The target was a CoA-binding domain-containing protein.

Target sequence: MEHISLDPRHQVAESCPAPEIADVPGDDELALALARTSRVAIVGASPNPSRTSYQIAVWLMEHTPYEVYLVNPAAAGEEIQGHGFYDSLADLPVRVDLVDVFRRAEHTPAVAADAVAANAKALWLQLGITNADAMARARAAGMLAVQNRCIKVEYRRLQDRITSFRAL

Starting nanobody, numbered sequentially along its chain: QVQLQESGGGLVQAGGSLRLSCAASGYTSSIKITGWYRQAPGKEREFVAAIFNTGFTYYADSVKGRFTISRDNAKNTVYLQMNSLKPEDTAVYYCAAVAKLGGIISRYWGQGTQVTVSS

Backbone model:
């Protein structure tokens, strides 16, 4: 990286170019996807109430019209609010629209492949989780690709737009 | 109350074009989305296209590349430019608007305008 002057008076022409962020959808595109979603699979959901994936699952169950499916082979026999866990996306009894991912970044390309095979319409890597290969796989299949965003935060932020599009 | 008036329907030969208009009145600053639906005889009403108050547009797959939705804010009018028309585009076209009034989000319909595409 060569030195770029950060003099505030002259920032306009000399800033370093930011990397192109091709897989960051705009607010209307996000709101549309959230409004058109009926079924969500949470891959890497945890039955432990102290975990974020548990808390997000509960929030989606209580505050959205989504049918929520939980995917974690390590949680066989467990439940969140009466919802059992499935071993994989392939084991789900229905097609889901959005795959919400709570997995370590290095595992997310495999989750993307599974979401493509399951004919999902969106792949969503939760806050703190990024992977360029997972995003590229989802985009190549025509899916909406989101990373490093909390679905609860985005849903609440876009609530009016989501509700408006659902009313259409 | 939001009121919607469609115009521009008619008879056209296959391959031709028409432009539909949807003029809105009453509480127009509260409109969030305006869109078009269509209903062919014996079929369910189906989504065609929508435009958000931000300018974002969304189209049904069956019309992408042929239809364009646009808005003139000064006239409170939304347009549907329909090109390369096919007989299967024959339907009554309805304008719909979604508005938030008094904290309540509601949908409003126009009366519809007939589009007939002859082969």
């Amino acid at each position: 990286m060569e030195h770029i002057s950060l003099d505030p008076r002259h920032q306009v022409a000399e800033s370093c170019p930011a990397p192109e962020i091709a897989d960051v959808p705009g607010d209307d595109e996000l709101a549309l996807a959230l409004a058109r979603t009926s079924r969500v699979a949470i891959v890497g959901a945890s039955p432990n109430p102290s975990r974020t994936s548990y808390q997000i699952a509960v929030w989606l169950m209580e505050h959205t019209p989504y049918e929520v499916y939980l995917v974690n082979p390590a949680a066989a026999g467990e439940e969140i609010q009466g919802h059992g866990f499935y071993d994989s996306l392939a084991d789900l009894p229905v097609r889901v629209d959005l795959v919400d991912v709570f997995r370590r970044a290095e595992h997310t390309p495999a989750v993307a492949a599974d979401a493509v095979a399951a004919n999902a319409k969106a792949l969503w890597l939760q806050l703190g989780i990024t992977n360029a290969d997972a995003m590229a796989r989802a985009r190549a299949a025509g899916m909406l690709a989101v990373q490093n965003r909390c679905i609860k935060v985005e849903y609440r932020r876009l609530q009016d737009r989501i509700t408006s599009f659902r009313a259409l | 109350q939001v009121q919607l008036q469609e115009s521009g329907g008619g008879l056209v030969q296959a391959g031709g074009s028409l432009r539909l208009s949807c003029a809105a009145s009453g509480y127009t600053s509260s409109i969030k989305i305006t869109g078009w639906y269509r209903q062919a005889p014996g079929k369910e009403r189906e989504f065609v296209a929508a435009i958000f108050n931000t300018g974002f547009t969304y189209y049904a797959d069956s019309v992408k590349g042929r239809f364009t939705i646009s808005r003139d804010n000064a006239k409170n009018t939304v347009y549907l430019q329909m090109n390369s028309l096919k007989p299967e585009d024959t339907a009554v076209y309805y304008c719909a608007a979604v508005a938030k009034l008094g904290g309540i989000i509601s949908r409003y319909w126009g009366q519809g305008t007939q589009v007939t595409v002859s082969s």

All structures and effects on binding described here were computed, and none was measured in a laboratory.

Predicted engagement of the target by the F52H/V98N/K100H/R107M mutant waned sharply relative to the start. In the starting binder, F52 of CDR2 lay against target D28 and F165. In CDR3, V98 met target S164, A167 and L168, K100 formed a salt bridge with target D160, and R107 hydrogen-bonded to the backbone of target L168. The mutant could not be placed reliably, and no single edit could be blamed.

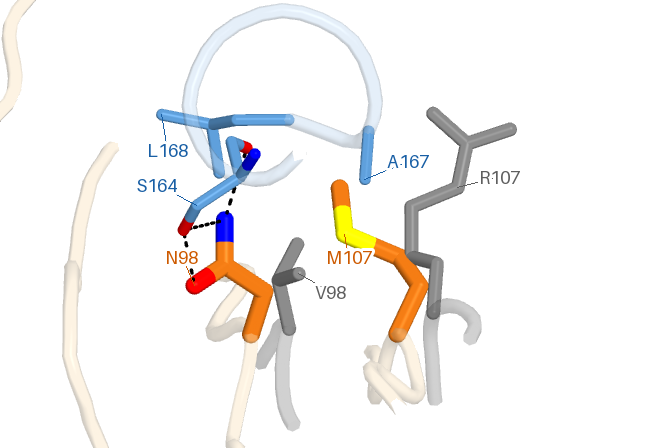
V98N and R107M near target S164, A167 and L168, with old side chains in gray, new ones in orange and target residues in blue. Throughout, dashed lines are the polar contacts of just the one model drawn; the text counts only contacts that most of the models share.

With T54S/F56I/V98L in place, the binder was predicted to fall far short of the start, still the best design so far. Binder T54 had hydrogen-bonded to target D28, while F56 had covered target D28, E29 and L32. No dependable binding mode emerged. Each edit roughly preserved polarity, so shape may have mattered at one or more sites.

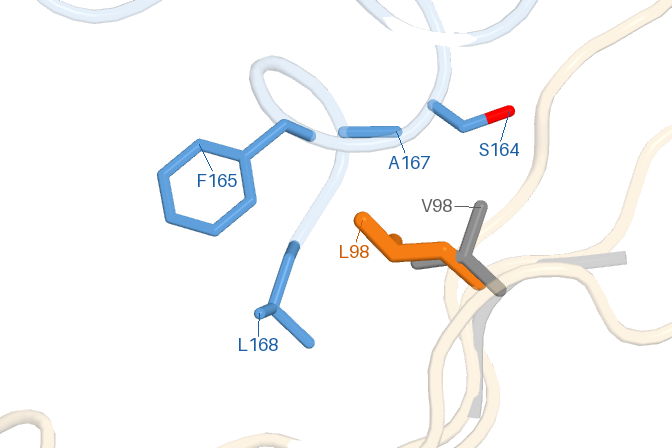
V98L, overlaid on the earlier design's pose, beside target S164, F165, A167 and L168.

Next came A50V/F52W/Y58V/K100H, which greatly worsened modelled binding. The edits enlarged binder positions 50 and 52, removed the lysine paired with target D160, and took away a tyrosine that had contacted target L32, R36 and F165 and hydrogen-bonded to R36. Crowding and lost contacts were both plausible, but the complex was too uncertain to distinguish them.

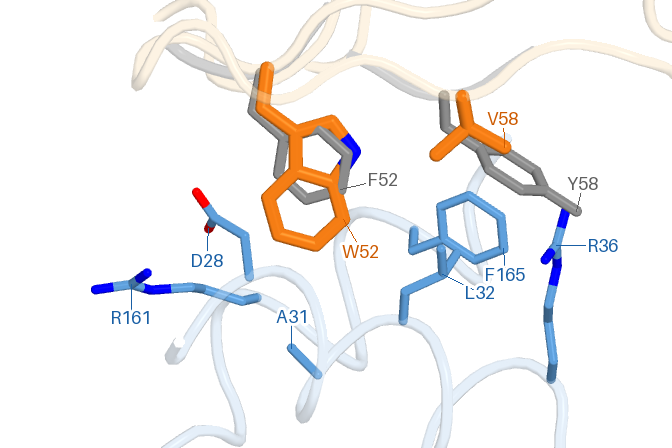
F52W and Y58V among target D28, L32, R36 and F165.

It seemed that F52L/Y58A left predicted affinity about where it was. Binder L52 kept the contacts with target D28 and F165. A58 only grazed target L32 and lost the hydrogen bond to R36, while binder F56 gained contact with target F165, perhaps compensating. Neither original ring appeared essential here, and the start remained the best design so far.

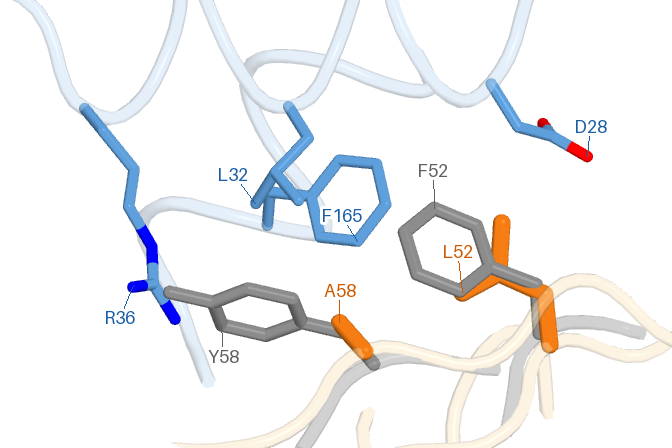
F52L and Y58A beside target D28, L32, R36 and F165.

Computed engagement by the V98W/I105L/R107L mutant fell steeply. These CDR3 positions had held the end of the target chain, with binder I105 on target T163 and both V98 and R107 reaching target L168. The mutant had no trustworthy placement. Tryptophan may have been too bulky for the valine's space, and leucine could not supply the arginine's side-chain hydrogen bond.

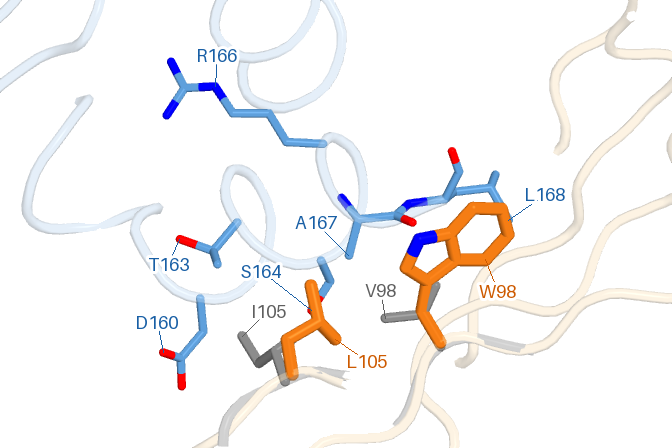
V98W and I105L, overlaid on the earlier design's pose, near target T163, S164, A167 and L168.

With I33L/N53D in place, the binder outperformed the best design so far in the predictions. In CDR1, L33 touched target S164, F165 and L168, just as isoleucine had. Binder N53 had lacked a steady partner, whereas D53 formed a salt bridge with target R161. The new charge pair was the likelier source of the gain, although it was not tested alone. Both edits were carried forward.

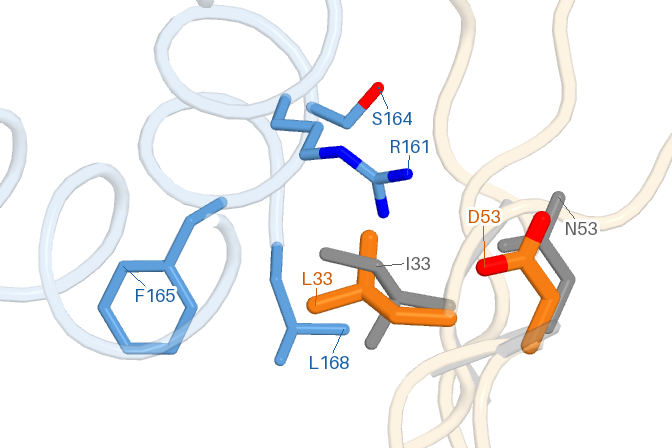
I33L and N53D with target R161, S164, F165 and L168.

Then came L33I/F52L/Y58F/S106T, which improved predicted binding further. Binder positions 33 and 52 kept their partners. F58 stayed against target L32 and F165 but lost the tyrosine's contact and hydrogen bond with target R36, and binder position 106 made no lasting contact before or after. The contacts did not explain the gain. This mutant, still carrying D53, became the best design so far.

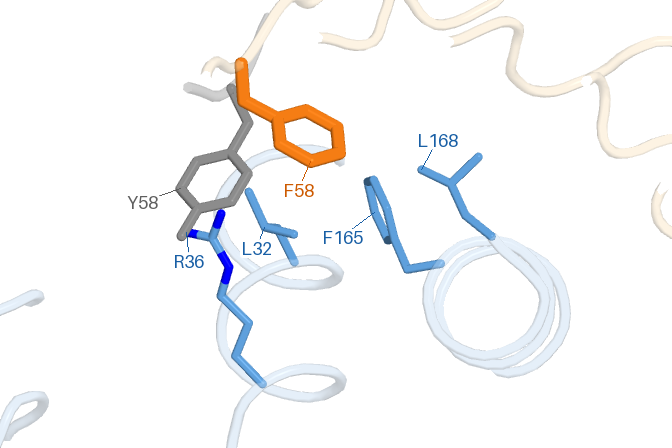
Y58F near target L32, R36, F165 and L168.

It appeared that A50Y/R107K left expected affinity much lower. Binder A50 had only brushed target L168, whereas Y50 reached target L32, F165 and L168, and K107 hydrogen-bonded to the backbone of target A167 and L168. However, binder F58 lost target F165. The large tyrosine may have displaced its neighbour, so added contacts did not necessarily mean a better fit.

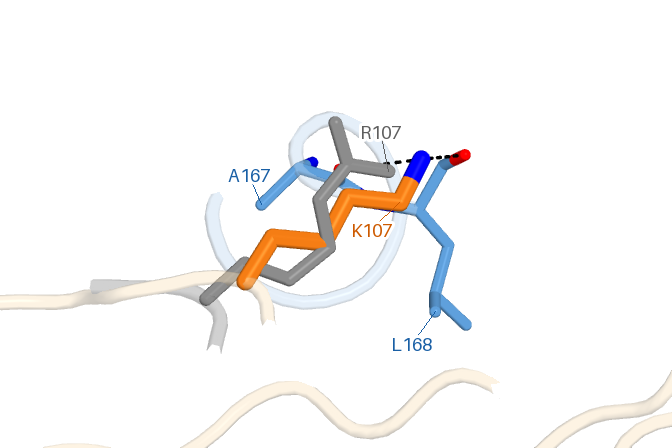
R107K beside target A167 and L168.

Modelled engagement by the L52N/F56Y/V98Q/R107V mutant weakened greatly. Polar amides replaced two hydrophobic binder side chains, one by target F165 and the other by target A167 and L168, and the arginine that had bonded to the target backbone was gone. Burying amides without hydrogen-bond partners is generally costly, but with no reliable structure this explanation remained conjecture.

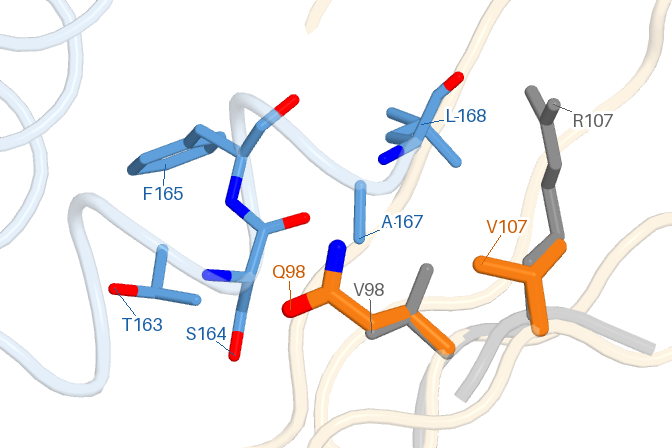
V98Q and R107V, overlaid on the earlier design's pose, near target S164, A167 and L168.

With T54G/F58Q in place, the binder was predicted to trail the best design so far by a wide margin. Glycine gave up the threonine's hydrogen bond and packing with target D28. Binder Q58 kept target L32 but lost F165, which binder F56 picked up. Because alanine at 58 had been tolerated earlier, suspicion fell on T54G, though glutamine could have carried its own penalty.

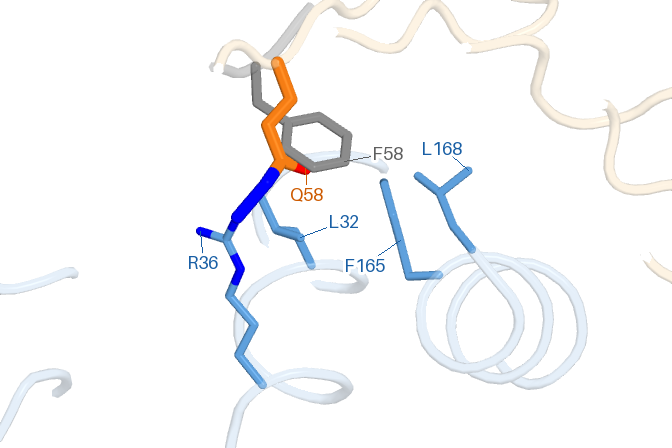
F58Q near target L32, R36 and F165.

The next mutant was I33S/T54N, which made computed binding far worse. Binder N54 still hydrogen-bonded to target D28, but S33 retained only a glancing contact with target L168. Binder V98 also lost target S164 and A167, and L52 lost target D28, although F56 gained target F165. This suggested that hydrophobic bulk at 33 helped seat the surrounding interface.

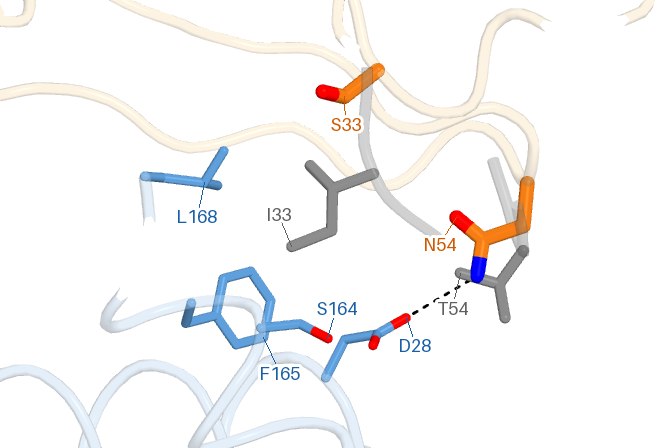
I33S and T54N with target D28, S164, F165 and L168.

It seemed that I33S/A50S/F56E/V98T left predicted affinity far lower. Four nonpolar binder side chains became polar or charged, and no convincing complex resulted. The edits probably stripped hydrophobic cover from target L32, F165 and L168, and glutamate at 56 may also have been repelled by target D28 and E29.

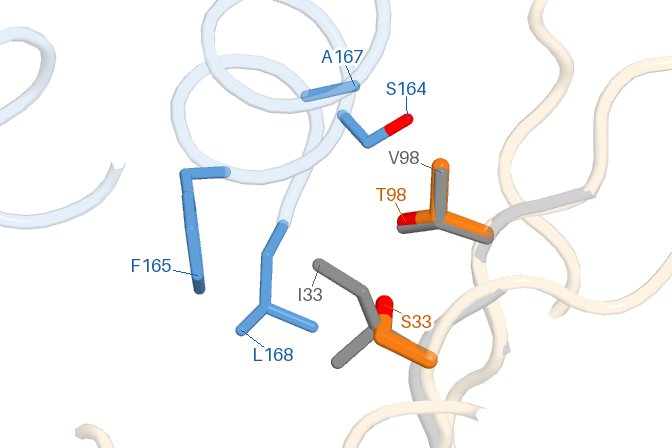
I33S and V98T, overlaid on the earlier design's pose, beside target S164, F165, A167 and L168.

Engagement of the target by the I33L/A50L/I105V/R107S mutant was predicted to wane. Binder L33 and V105 preserved the earlier contacts. L50 reached target F165 while binder F58 lost it, echoing the exchange seen with Y50. S107 only skimmed target A167 and L168, and both this position and framework Y37 lost their hydrogen bonds to the target L168 backbone. Either disturbance could have accounted for the decline.

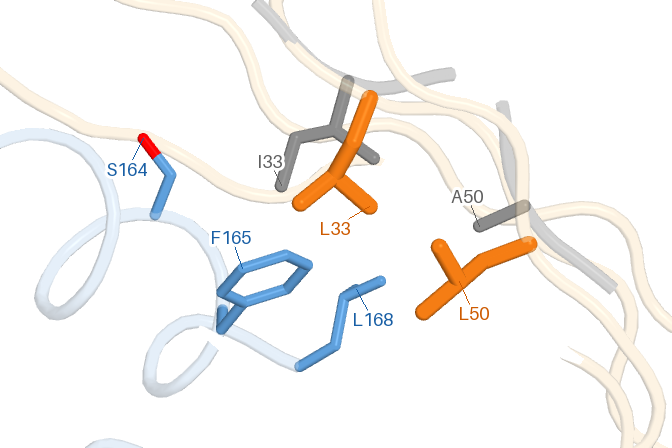
I33L and A50L near target S164, F165 and L168.

With L52A/F58Y/K100N in place, the binder surpassed the best design so far in modelled binding. Binder A52 made only faint contact with target D28 and R161, while F56 gained target F165. Y58 lay against target L32 and F165 without regaining its hydrogen bond to R36. N100 gave up the salt bridge to target D160, and T54 lost its packing on target D28 but kept the hydrogen bond. These changes, mostly losses, offered no clear explanation, though a smaller residue at 52 may have let the nearby rings settle. All three edits were carried forward.

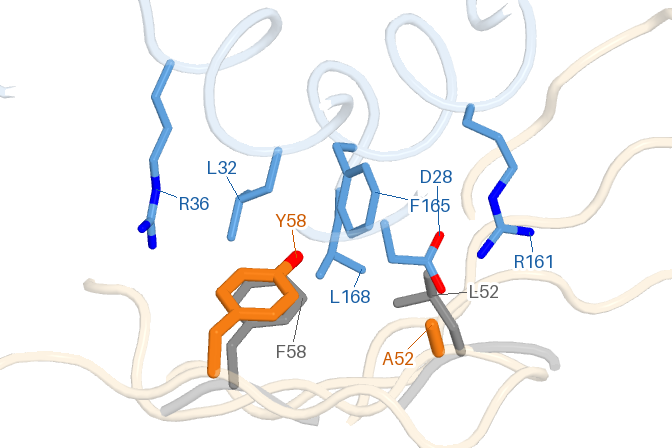
F58Y and L52A among target D28, L32, R36, R161 and F165.

Next was K32R/A52L/Y58D/N100K, which severely worsened predicted binding. Binder K32 had scarcely reached the target, whereas R32 and K100 both formed salt bridges with target D160. D58 paired with target R36 but lost F165, and L52 regained target D28 and F165. Meanwhile, the bridge between binder D53 and target R161 disappeared. The new charge pairs apparently could not make up for that loss, or for placing a carboxylate against hydrophobic target L32.

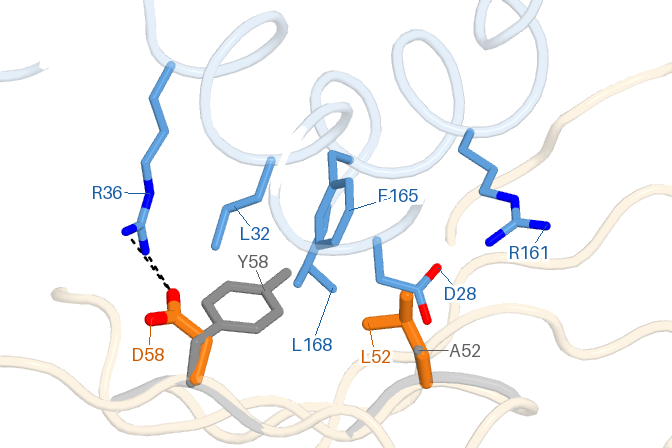
Y58D and A52L among target D28, L32, R36, R161 and F165.

It appeared that I33T/D53R/A96L/I105L left computed affinity much lower. Binder T33 kept only target L168, and R53 had no stable contact, as might be expected for a positive charge near target R161. Binder L96 rested on target L168 and L105 on target T163, but V98 lost target S164 and R107 lost its hydrogen bond to the target L168 backbone. The charge reversal and the smaller, polar residue at 33 were both plausible causes.

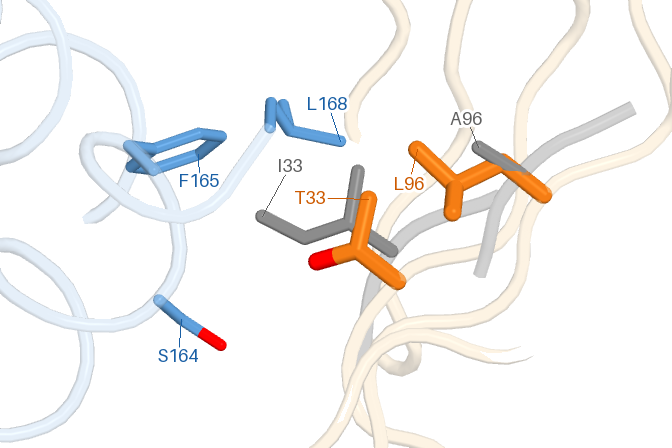
I33T and A96L beside target S164, F165 and L168.

The best design overall was the L52A/F58Y/K100N mutant, which differed from the start by F52A/N53D/K100N/S106T. It was predicted to bind far better than the start, with a confidently modelled interface.

Final sequence: QVQLQESGGGLVQAGGSLRLSCAASGYTSSIKITGWYRQAPGKEREFVAAIADTGFTYYADSVKGRFTISRDNAKNTVYLQMNSLKPEDTAVYYCAAVANLGGIITRYWGQGTQVTVSS

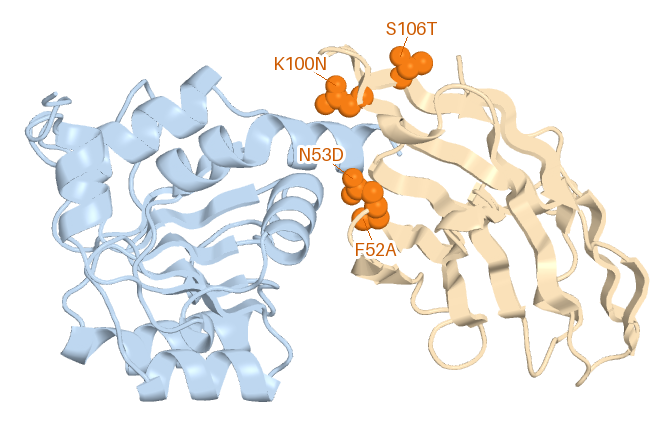
The whole final complex, with the target in pale blue, the binder in pale orange and side chains that differ from the start as orange spheres.

Overall, the predictions favored hydrophobic cover over target L32, F165 and L168, edged by a few polar contacts. On the binder, that meant isoleucine or leucine at 33, V98 and I105 along the end of the target chain, and F56 with tyrosine or phenylalanine at 58 over target L32 and F165, although alanine at 58 was tolerated once. The favored polar contacts were an acidic residue at 53 facing target R161, T54 hydrogen-bonding to target D28, and Y37 and R107 donating hydrogen bonds to the target's terminal backbone. Binder position 50 fared best as alanine, position 52 needed no large side chain, and the salt bridge from position 100 was dispensable.

The predictions disfavored mutants with polar residues at binder positions 33 or 98, added bulk at 50 or 98, acids at 56 or 58, a positive charge at 53, or replacements of T54 or R107. Every mutant combined several edits, so these preferences were inferred from patterns across the series.